Substitutions in a nanobody against a Bradyrhizobium GIY-YIG nuclease family protein

The target was a GIY-YIG nuclease family protein from Bradyrhizobium elkanii, possibly a single domain of it. The site was a mostly helical surface, mixing hydrophobic, polar and charged side chains, that ran into the loop at the C-terminus.

Target sequence: MKRCKVCEPRWCGATWLYVATARAGNYPVKVGISGSVGARMATHRKKEGRRGIYAAHRVEFNCEYLAAQAETIALNDLRNSDVNVKGDWFSCSTDRAIKAVNDAASLVAP

Starting nanobody: QVQLVESGGGLVQAGGSLRLSCAASGSLASFDVVGWYRQAPGKQRELVAAILRSGSINYADSVKGRFTLSRDNAKNTVYLQMNSLKPEDTAVYYCNVISRGRYWGQGTQVTVSS

Predicted structure:
């Protein structure tokens, strides 16, 4: 475990920025962060009543603060696209959400 | 290969304004991300503002409402309009592009005096 320069003086664990969907190449998709992606997918399945929800993509950060910044950037990117937002989920392809996540990660971890 | 040429830095009084420019070689249409970072002495380089291909613009909290990022596609140039400048904004400002790789300009010094 590394000391986090952004979160000093506290220690910051691994946090994942993820794309969740019910099936490949199909909407709706969700972008979020979690320290445990598997547990988070189980929560989504329960809340949405959809057993097929899984993490189609994830990017690891060693700092929760950086993951949260990347999440904000990715969500802004998707909201500024011509995709529709429905509740907590976007009407876009999984590939589009993956691009948003990867671009955001590149910004915060240059 | 992308080359970036920054200009517009200088010395300015607190409350003043500067406009930074970043002229890029190659096609702007191929860029995934275009933005500005800054680095003050003894500090890490930090994101100031960036625009993504979708047109989404993101600002650091410390500059929101004071800085405006814009792009001129005809000139292949990205601008950072910096208003209400504070001494805390003193830094070397770097243009950054992400395309098939990450490219940095040489930096332009901005110094804000009290």

Residues are numbered sequentially along each chain, without an antibody numbering scheme. All structures here were modelled, so read every effect on binding as a prediction, never a measurement. At each step a script made substitutions in the incumbent, the best design so far, and only a variant that ranked higher replaced it. Substituted residues always belong to the nanobody.

Step 1. p.Asn58Tyr changed a CDR2 residue that lay against target Ile73 and hydrogen-bonded to target Asn76. The substitution was predicted to be harmless but no help, and the starting design stayed. The tyrosine kept the Ile73 contact and reached target Gln69, touching it and forming a hydrogen bond, so one polar partner was apparently traded for another.

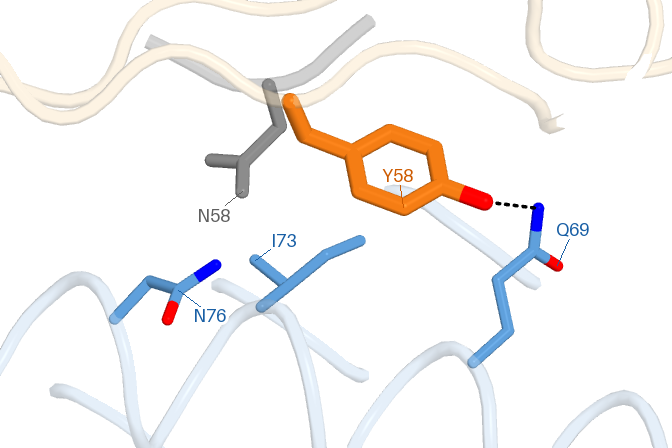
p.Asn58Tyr near target Gln69, Ile73 and Asn76, with the old side chain gray, the new one orange and target residues blue. Throughout, dashed lines are the polar contacts of just the one model drawn; only those that persist from model to model count as bonds in the text.

Step 2. p.Ser54Asp/p.Ser56Gly altered CDR2, where Ser54 hydrogen-bonded to target Asp77 and, through its backbone, to target Asn80, while Ser56 rested against Asn80. The variant ranked far lower and could not be placed reliably on the target. An aspartate facing Asp77 would probably be repelled, and glycine would loosen the loop, but the two effects were not separated.

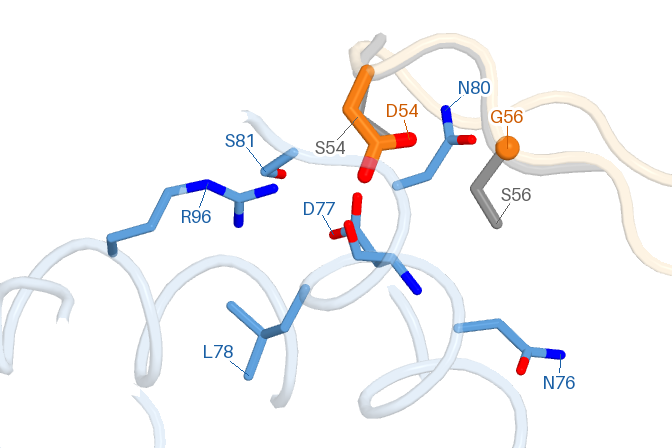
p.Ser54Asp/p.Ser56Gly overlaid on the incumbent's pose, near target Asp77, Asn80 and Ser81.

Step 3. p.Leu28Ile exchanged a CDR1 residue that had no consistent contact with the target. The rank was essentially unchanged, and the substitution was not kept. Isoleucine also stayed off the target, which likely explains why this change of shape mattered little.

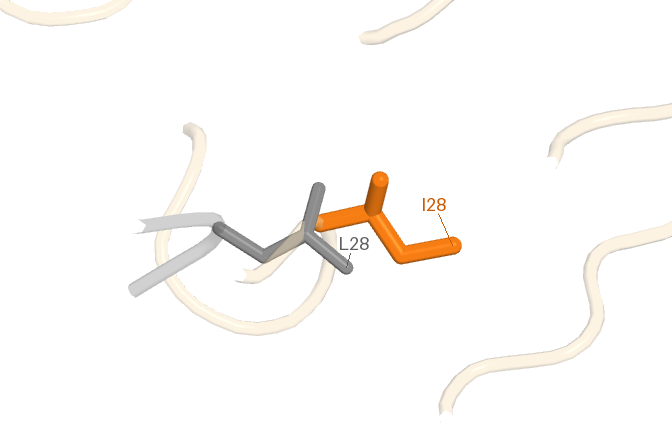
p.Leu28Ile, with no target residue close enough to be drawn.

Step 4. p.Ile98Phe/p.Arg102Ser modified CDR3. Ile98 only grazed target Ser106, whereas Arg102 hydrogen-bonded to the Ser106 backbone and lay against both Ser106 and target Pro110. The pair was expected to reduce affinity sharply, and no dependable binding mode emerged. Serine was probably too short to replace arginine's reach, although crowding by the phenylalanine could also have been responsible.

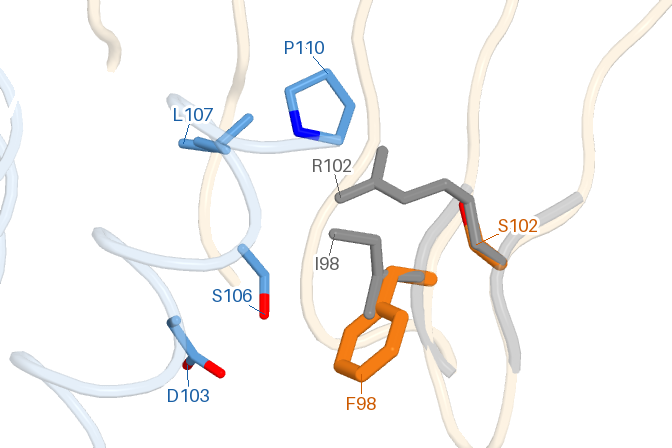
p.Ile98Phe/p.Arg102Ser overlaid on the incumbent's pose, near target Ser106, Leu107 and Pro110.

Step 5. p.Asp32Tyr replaced a CDR1 aspartate that formed a salt bridge with target Lys99 but also sat near the like charge of target Asp103. The modelled interaction became much weaker, leaving the nanobody's position uncertain. Tyrosine removed both the attraction and the repulsion, so charge alone gave no clear explanation. Its large ring may have fitted poorly beside these charged residues.

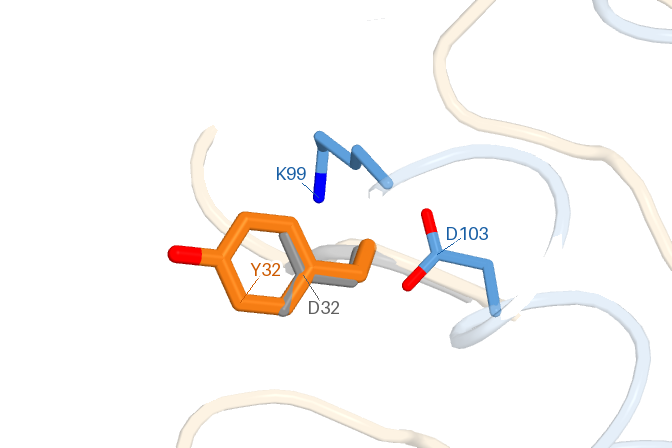
p.Asp32Tyr overlaid on the incumbent's pose, near target Lys99 and Asp103.

Step 6. p.Gly55His/p.Asn58Leu returned to CDR2, where Gly55 brushed target Asn80 and Asn58 met target Ile73 and Asn76. Together they were predicted to be very harmful, and the complex had no trustworthy arrangement. Glycine permits backbone angles that strain other residues, so histidine may have distorted the turn. Leucine, which cannot hydrogen-bond through its side chain, could have contributed too.

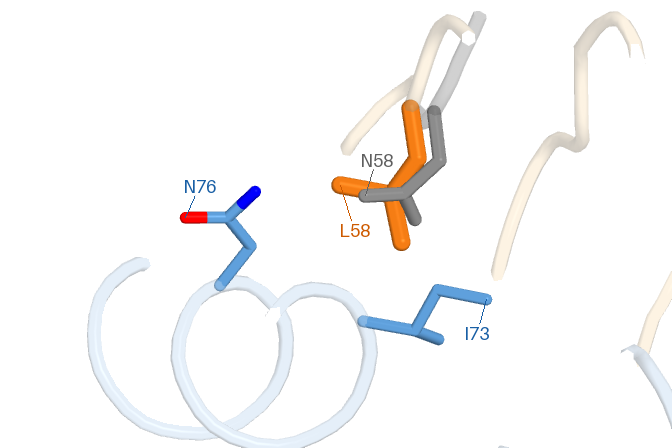
p.Asn58Leu near target Ile73 and Asn76.

Step 7. p.Ala50Thr/p.Leu52Ala changed two CDR2 residues that touched target Leu107, with Leu52 also contacting target Ile73 and Asp77. This design ranked far below the incumbent and found no convincing fit. Shortening the leucine plausibly left a gap in the hydrophobic centre of the interface, while threonine added bulk and a hydroxyl beside Leu107. Either could have caused the loss.

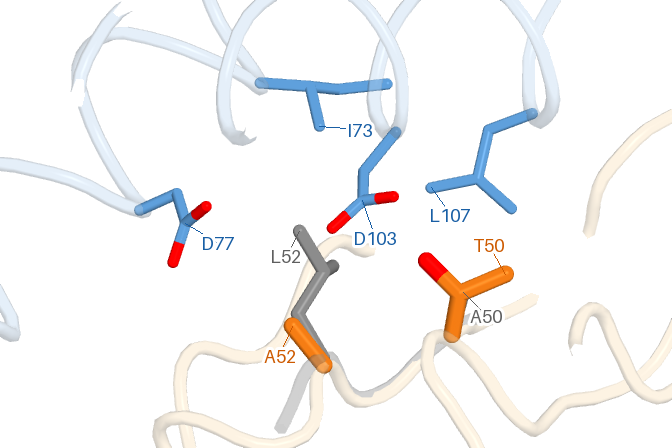
p.Ala50Thr/p.Leu52Ala overlaid on the incumbent's pose, near target Ile73, Asp77, Asp103 and Leu107.

Step 8. p.Ser56Thr added a methyl group to the CDR2 serine resting against target Asn80. A large reduction in affinity was expected, and the binding geometry became unreliable. Since threonine keeps the hydroxyl, the likely difficulty was its branch at the beta carbon, which places bulk next to the backbone and restricts the loop's shape.

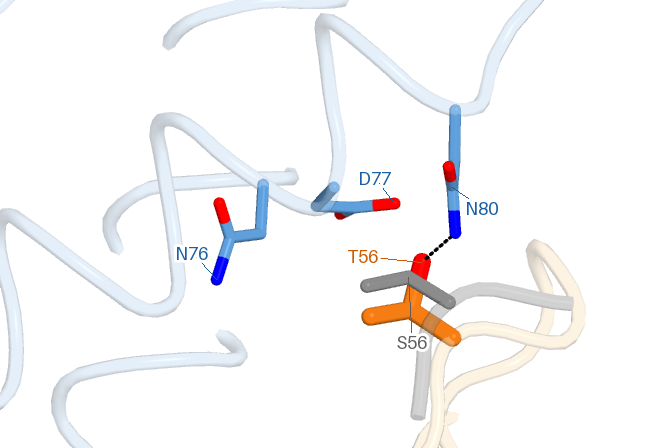
p.Ser56Thr near target Asn76, Asp77 and Asn80.

Step 9. p.Asp32Asn/p.Val34Ile altered CDR1 at the aspartate lying between target Lys99 and Asp103, and at a valine with no lasting target contact. The modelled interaction got stronger, and this variant became the incumbent. Neither new residue held a steady contact, but nanobody Leu52 and Arg53 now lay against Asp103, and the Arg53 backbone hydrogen-bonded to it. The hydrogen bonds from nanobody Ser54 to target Asn80 and nanobody Asn58 to target Asn76 were lost. Removing the negative charge may have let CDR2 settle against Asp103, outweighing the lost salt bridge, though Ile34 might also have helped by adjusting the nanobody's internal packing.

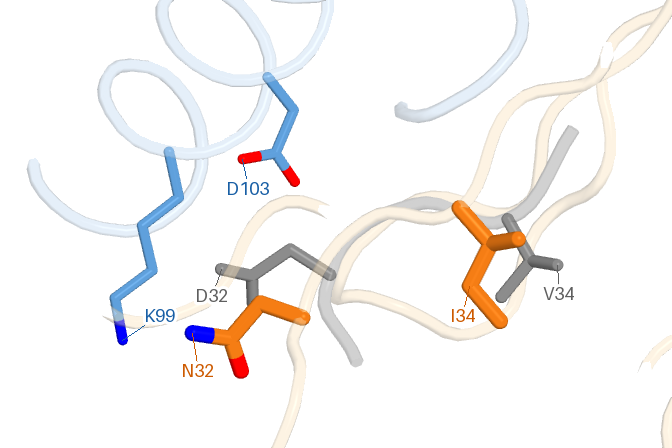
p.Asp32Asn/p.Val34Ile near target Lys99 and Asp103.

Step 10. p.Asn58Thr changed a CDR2 residue whose remaining partner was target Ile73. It ranked lower and was discarded. Threonine still touched Ile73, but nearby nanobody Ser56 lost its hydrogen bond to target Asp77 and exchanged its packing against target Asn80 for a hydrogen bond. The beta-branched residue may therefore have acted indirectly, by shifting the loop.

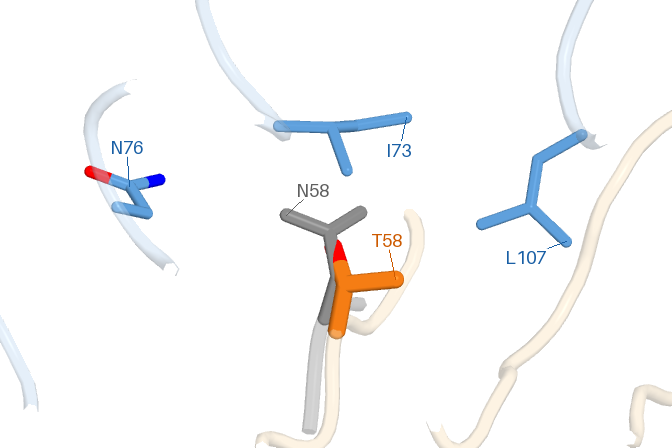
p.Asn58Thr near target Ile73, Asn76 and Leu107.

Step 11. p.Ser56Leu/p.Ile98Gln involved both CDR2 and CDR3. Ser56 hydrogen-bonded to target Asp77 and touched it and Asn80, while Ile98 lay against target Ser106. The combination was predicted to be strongly harmful. Leu56 contacted target Asn76 and Asn80 but lost the Asp77 bond, and Gln98 hydrogen-bonded to Ser106. Nanobody Tyr37 gained contact with target Leu107, but Leu52 and Arg53 let go of target Asp103, and Arg53 came near the like charge of target Lys99. Losing the hold on both aspartates probably outweighed the gains, whichever substitution caused it.

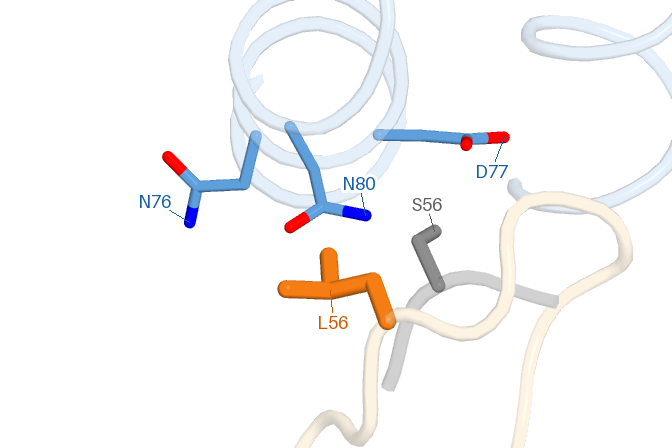
p.Ser56Leu near target Asn76, Asp77 and Asn80.

Step 12. p.Ser56Asn put an amide in place of the CDR2 hydroxyl that bonded to target Asp77 beside Asn80. The substitution was expected to enhance affinity, and it joined Asn32 and Ile34 in the new incumbent. Asn56 hydrogen-bonded to the backbone and side chain of Asp77 and to target Ser81, although nanobody Leu52 lost touch with target Ile73. Asparagine can both donate and accept hydrogen bonds and, unlike threonine, is unbranched at the beta carbon, which likely suited this polar patch.

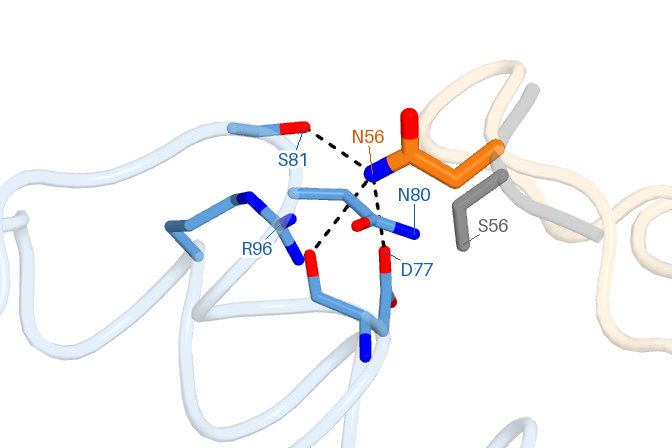
p.Ser56Asn near target Asp77, Asn80, Ser81 and Arg96.

Step 13. p.Asn58Tyr was tried on the new incumbent, where Asn58 still leaned on target Ile73. The modelled interaction was about as strong as before, so asparagine stayed. Tyrosine maintained that contact. Nanobody Leu52 regained Ile73 and Asn56 touched target Asn80, while framework Tyr37 lost target Pro110, and these shifts seemingly balanced out.

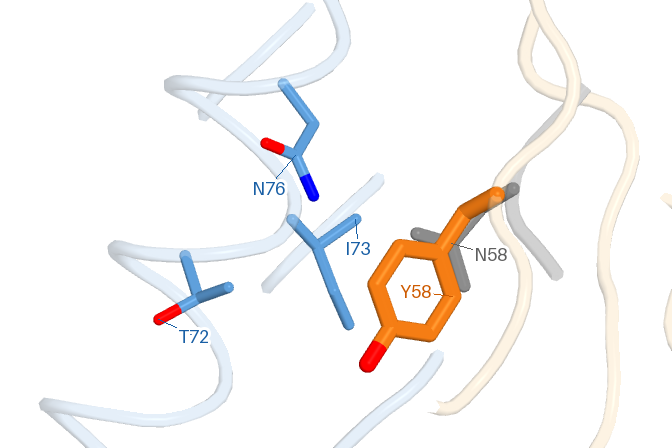
p.Asn58Tyr near target Thr72, Ile73 and Asn76.

Step 14. p.Asn32Phe/p.Asn56Asp replaced the CDR1 asparagine that skimmed target Asp103 and the CDR2 asparagine bonded to target Asp77 and Ser81. The rank fell steeply, and no credible placement was found. Aspartate lacks the amide's hydrogen-bond donor and would face the negative Asp77, while the ring at position 32 recalled the tyrosine of step 5. Both were plausible causes.

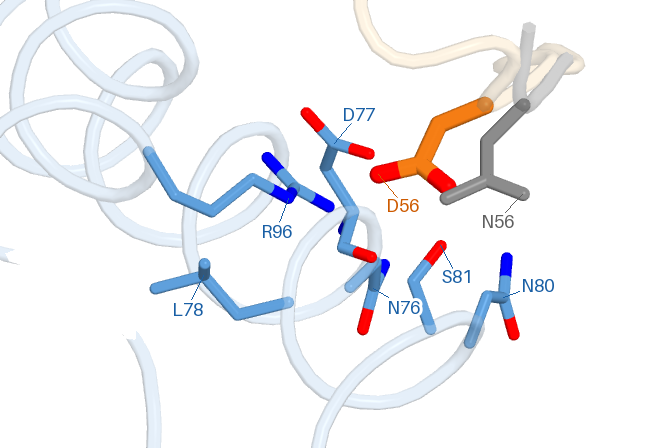
p.Asn56Asp overlaid on the incumbent's pose, near target Asp77, Asn80 and Ser81.

Step 15. p.Arg53Ser/p.Asn58Tyr changed two CDR2 positions. Arg53 lay against target Lys99 and Asp103, holding the latter through a salt bridge and a backbone hydrogen bond, and Asn58 touched target Ile73. The pair was predicted to be harmless, with no advantage, and was not retained. Ser53 kept the Lys99 contact and the backbone bond, and its hydroxyl bonded to Asp103, perhaps compensating for the salt bridge. Tyr58 again met Ile73.

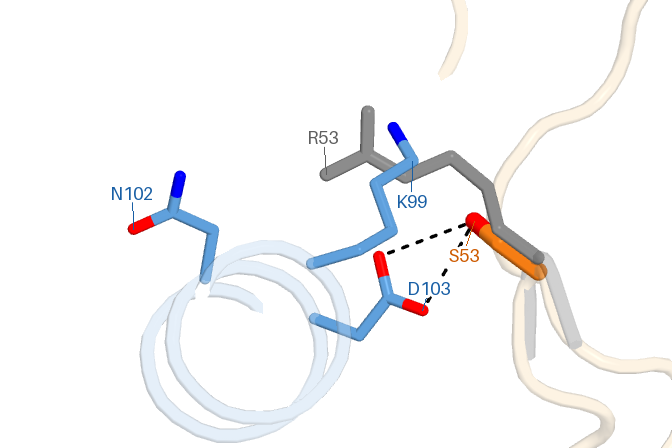
p.Arg53Ser near target Lys99, Asn102 and Asp103.

Step 16. p.Arg53His/p.Ser54Asn altered the adjacent CDR2 residues that bonded to target Asp103 and Asp77, respectively. The modelled interaction weakened greatly, with no well-defined orientation for the nanobody. Serine had just been tolerated at position 53, so losing arginine's charge was an unlikely explanation by itself. The rigid histidine ring or the larger residue at position 54 may not have fitted.

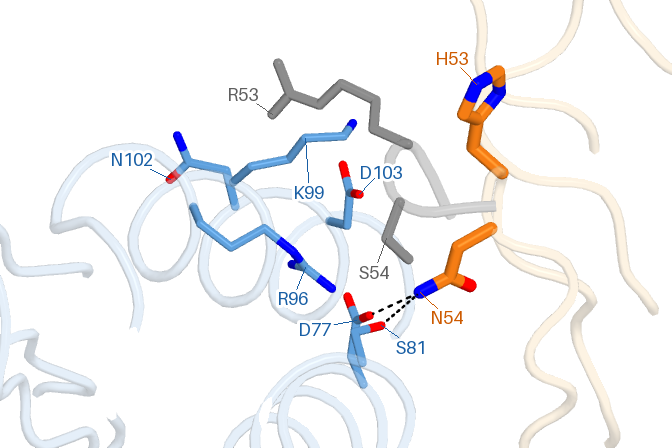
p.Arg53His/p.Ser54Asn near target Asp77, Ser81, Lys99 and Asp103.

Step 17. p.Arg53Ser, on its own, shortened the CDR2 residue that touched target Lys99 and paired with target Asp103. Affinity was expected to stay about the same, and the incumbent kept its arginine. Serine bonded to Asp103 through backbone and side chain but no longer touched Lys99. This suggested that hydrogen bonding to Asp103 was sufficient here without a positive charge.

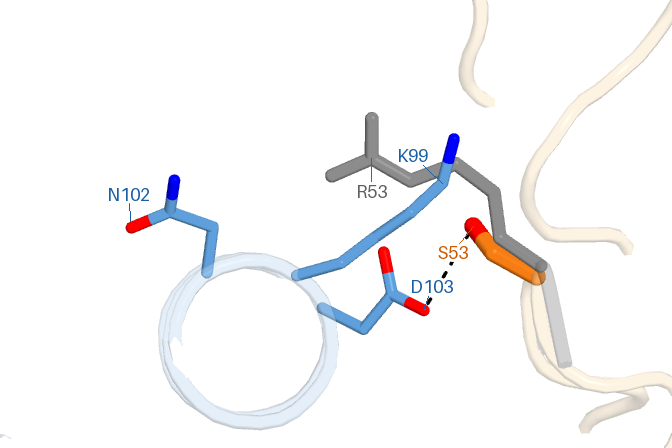
p.Arg53Ser near target Lys99, Asn102 and Asp103.

Step 18. p.Leu28Ile/p.Asn58Tyr combined changes at a CDR1 position away from the target and the CDR2 position touching target Ile73. The variant ranked level with the incumbent and did not replace it. Ile28 remained out of contact, Tyr58 lay against Ile73, and nanobody Asn56 picked up target Asn80. Substitutions that were neutral separately were also neutral together.

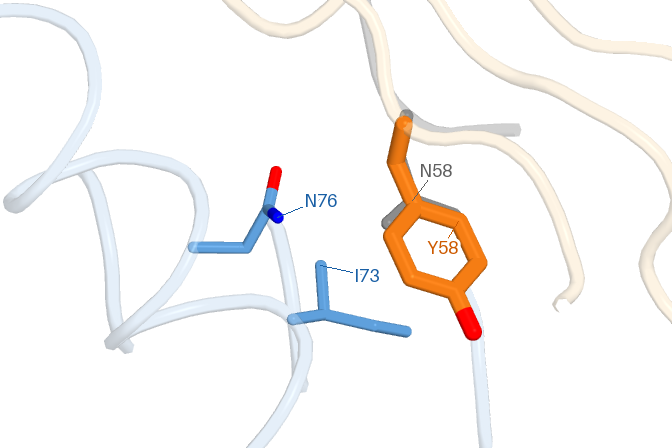
p.Asn58Tyr near target Ile73 and Asn76.

The best design overall was the one from step 12, carrying p.Asp32Asn/p.Val34Ile/p.Ser56Asn. It ranked far higher than the start, and its interface was predicted with confidence.

Final nanobody: QVQLVESGGGLVQAGGSLRLSCAASGSLASFNVIGWYRQAPGKQRELVAAILRSGNINYADSVKGRFTLSRDNAKNTVYLQMNSLKPEDTAVYYCNVISRGRYWGQGTQVTVSS

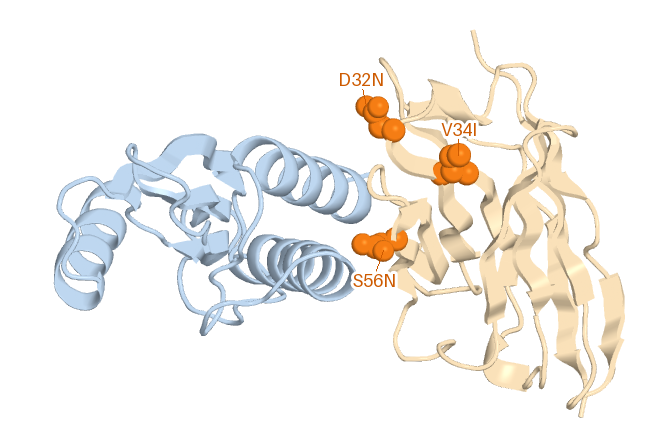
The whole final complex, with the target pale blue, the nanobody pale orange and the side chains that differ from the start as orange spheres.

The predictions favored a hydrophobic centre flanked by hydrogen bonds to the target's aspartates. Nanobody Val33, Leu47, Ala50 and Leu52 surrounded target Leu107, and Tyr37 bonded to its backbone. Nanobody Ile98 and Arg102 met target Ser106, while Tyr37, Arg102 and Trp104 covered target Pro110. The paired changes at 50 and 52, and those involving 98, fared badly, which argued for preserving small Ala50, bulky Leu52 and the CDR3 contacts, though none was tested alone.

Around target Asp77 and Ser81, the models preferred neutral hydrogen-bonding side chains: serine at nanobody position 54 and asparagine at 56, the only substitution shown to help by itself. Target Asp103 was served equally well by arginine or serine at 53, and a neutral asparagine at 32, introduced with Ile34, accompanied closer contact there. Beside target Ile73, position 58 accepted asparagine or tyrosine.

The predictions disfavored threonine at 56 or 58 and an aromatic ring at 32. On the less direct evidence of paired substitutions, they also argued against negative charge near target Asp77 or Asp103, leucine at 56, and replacing Ser54 or Gly55 with larger residues.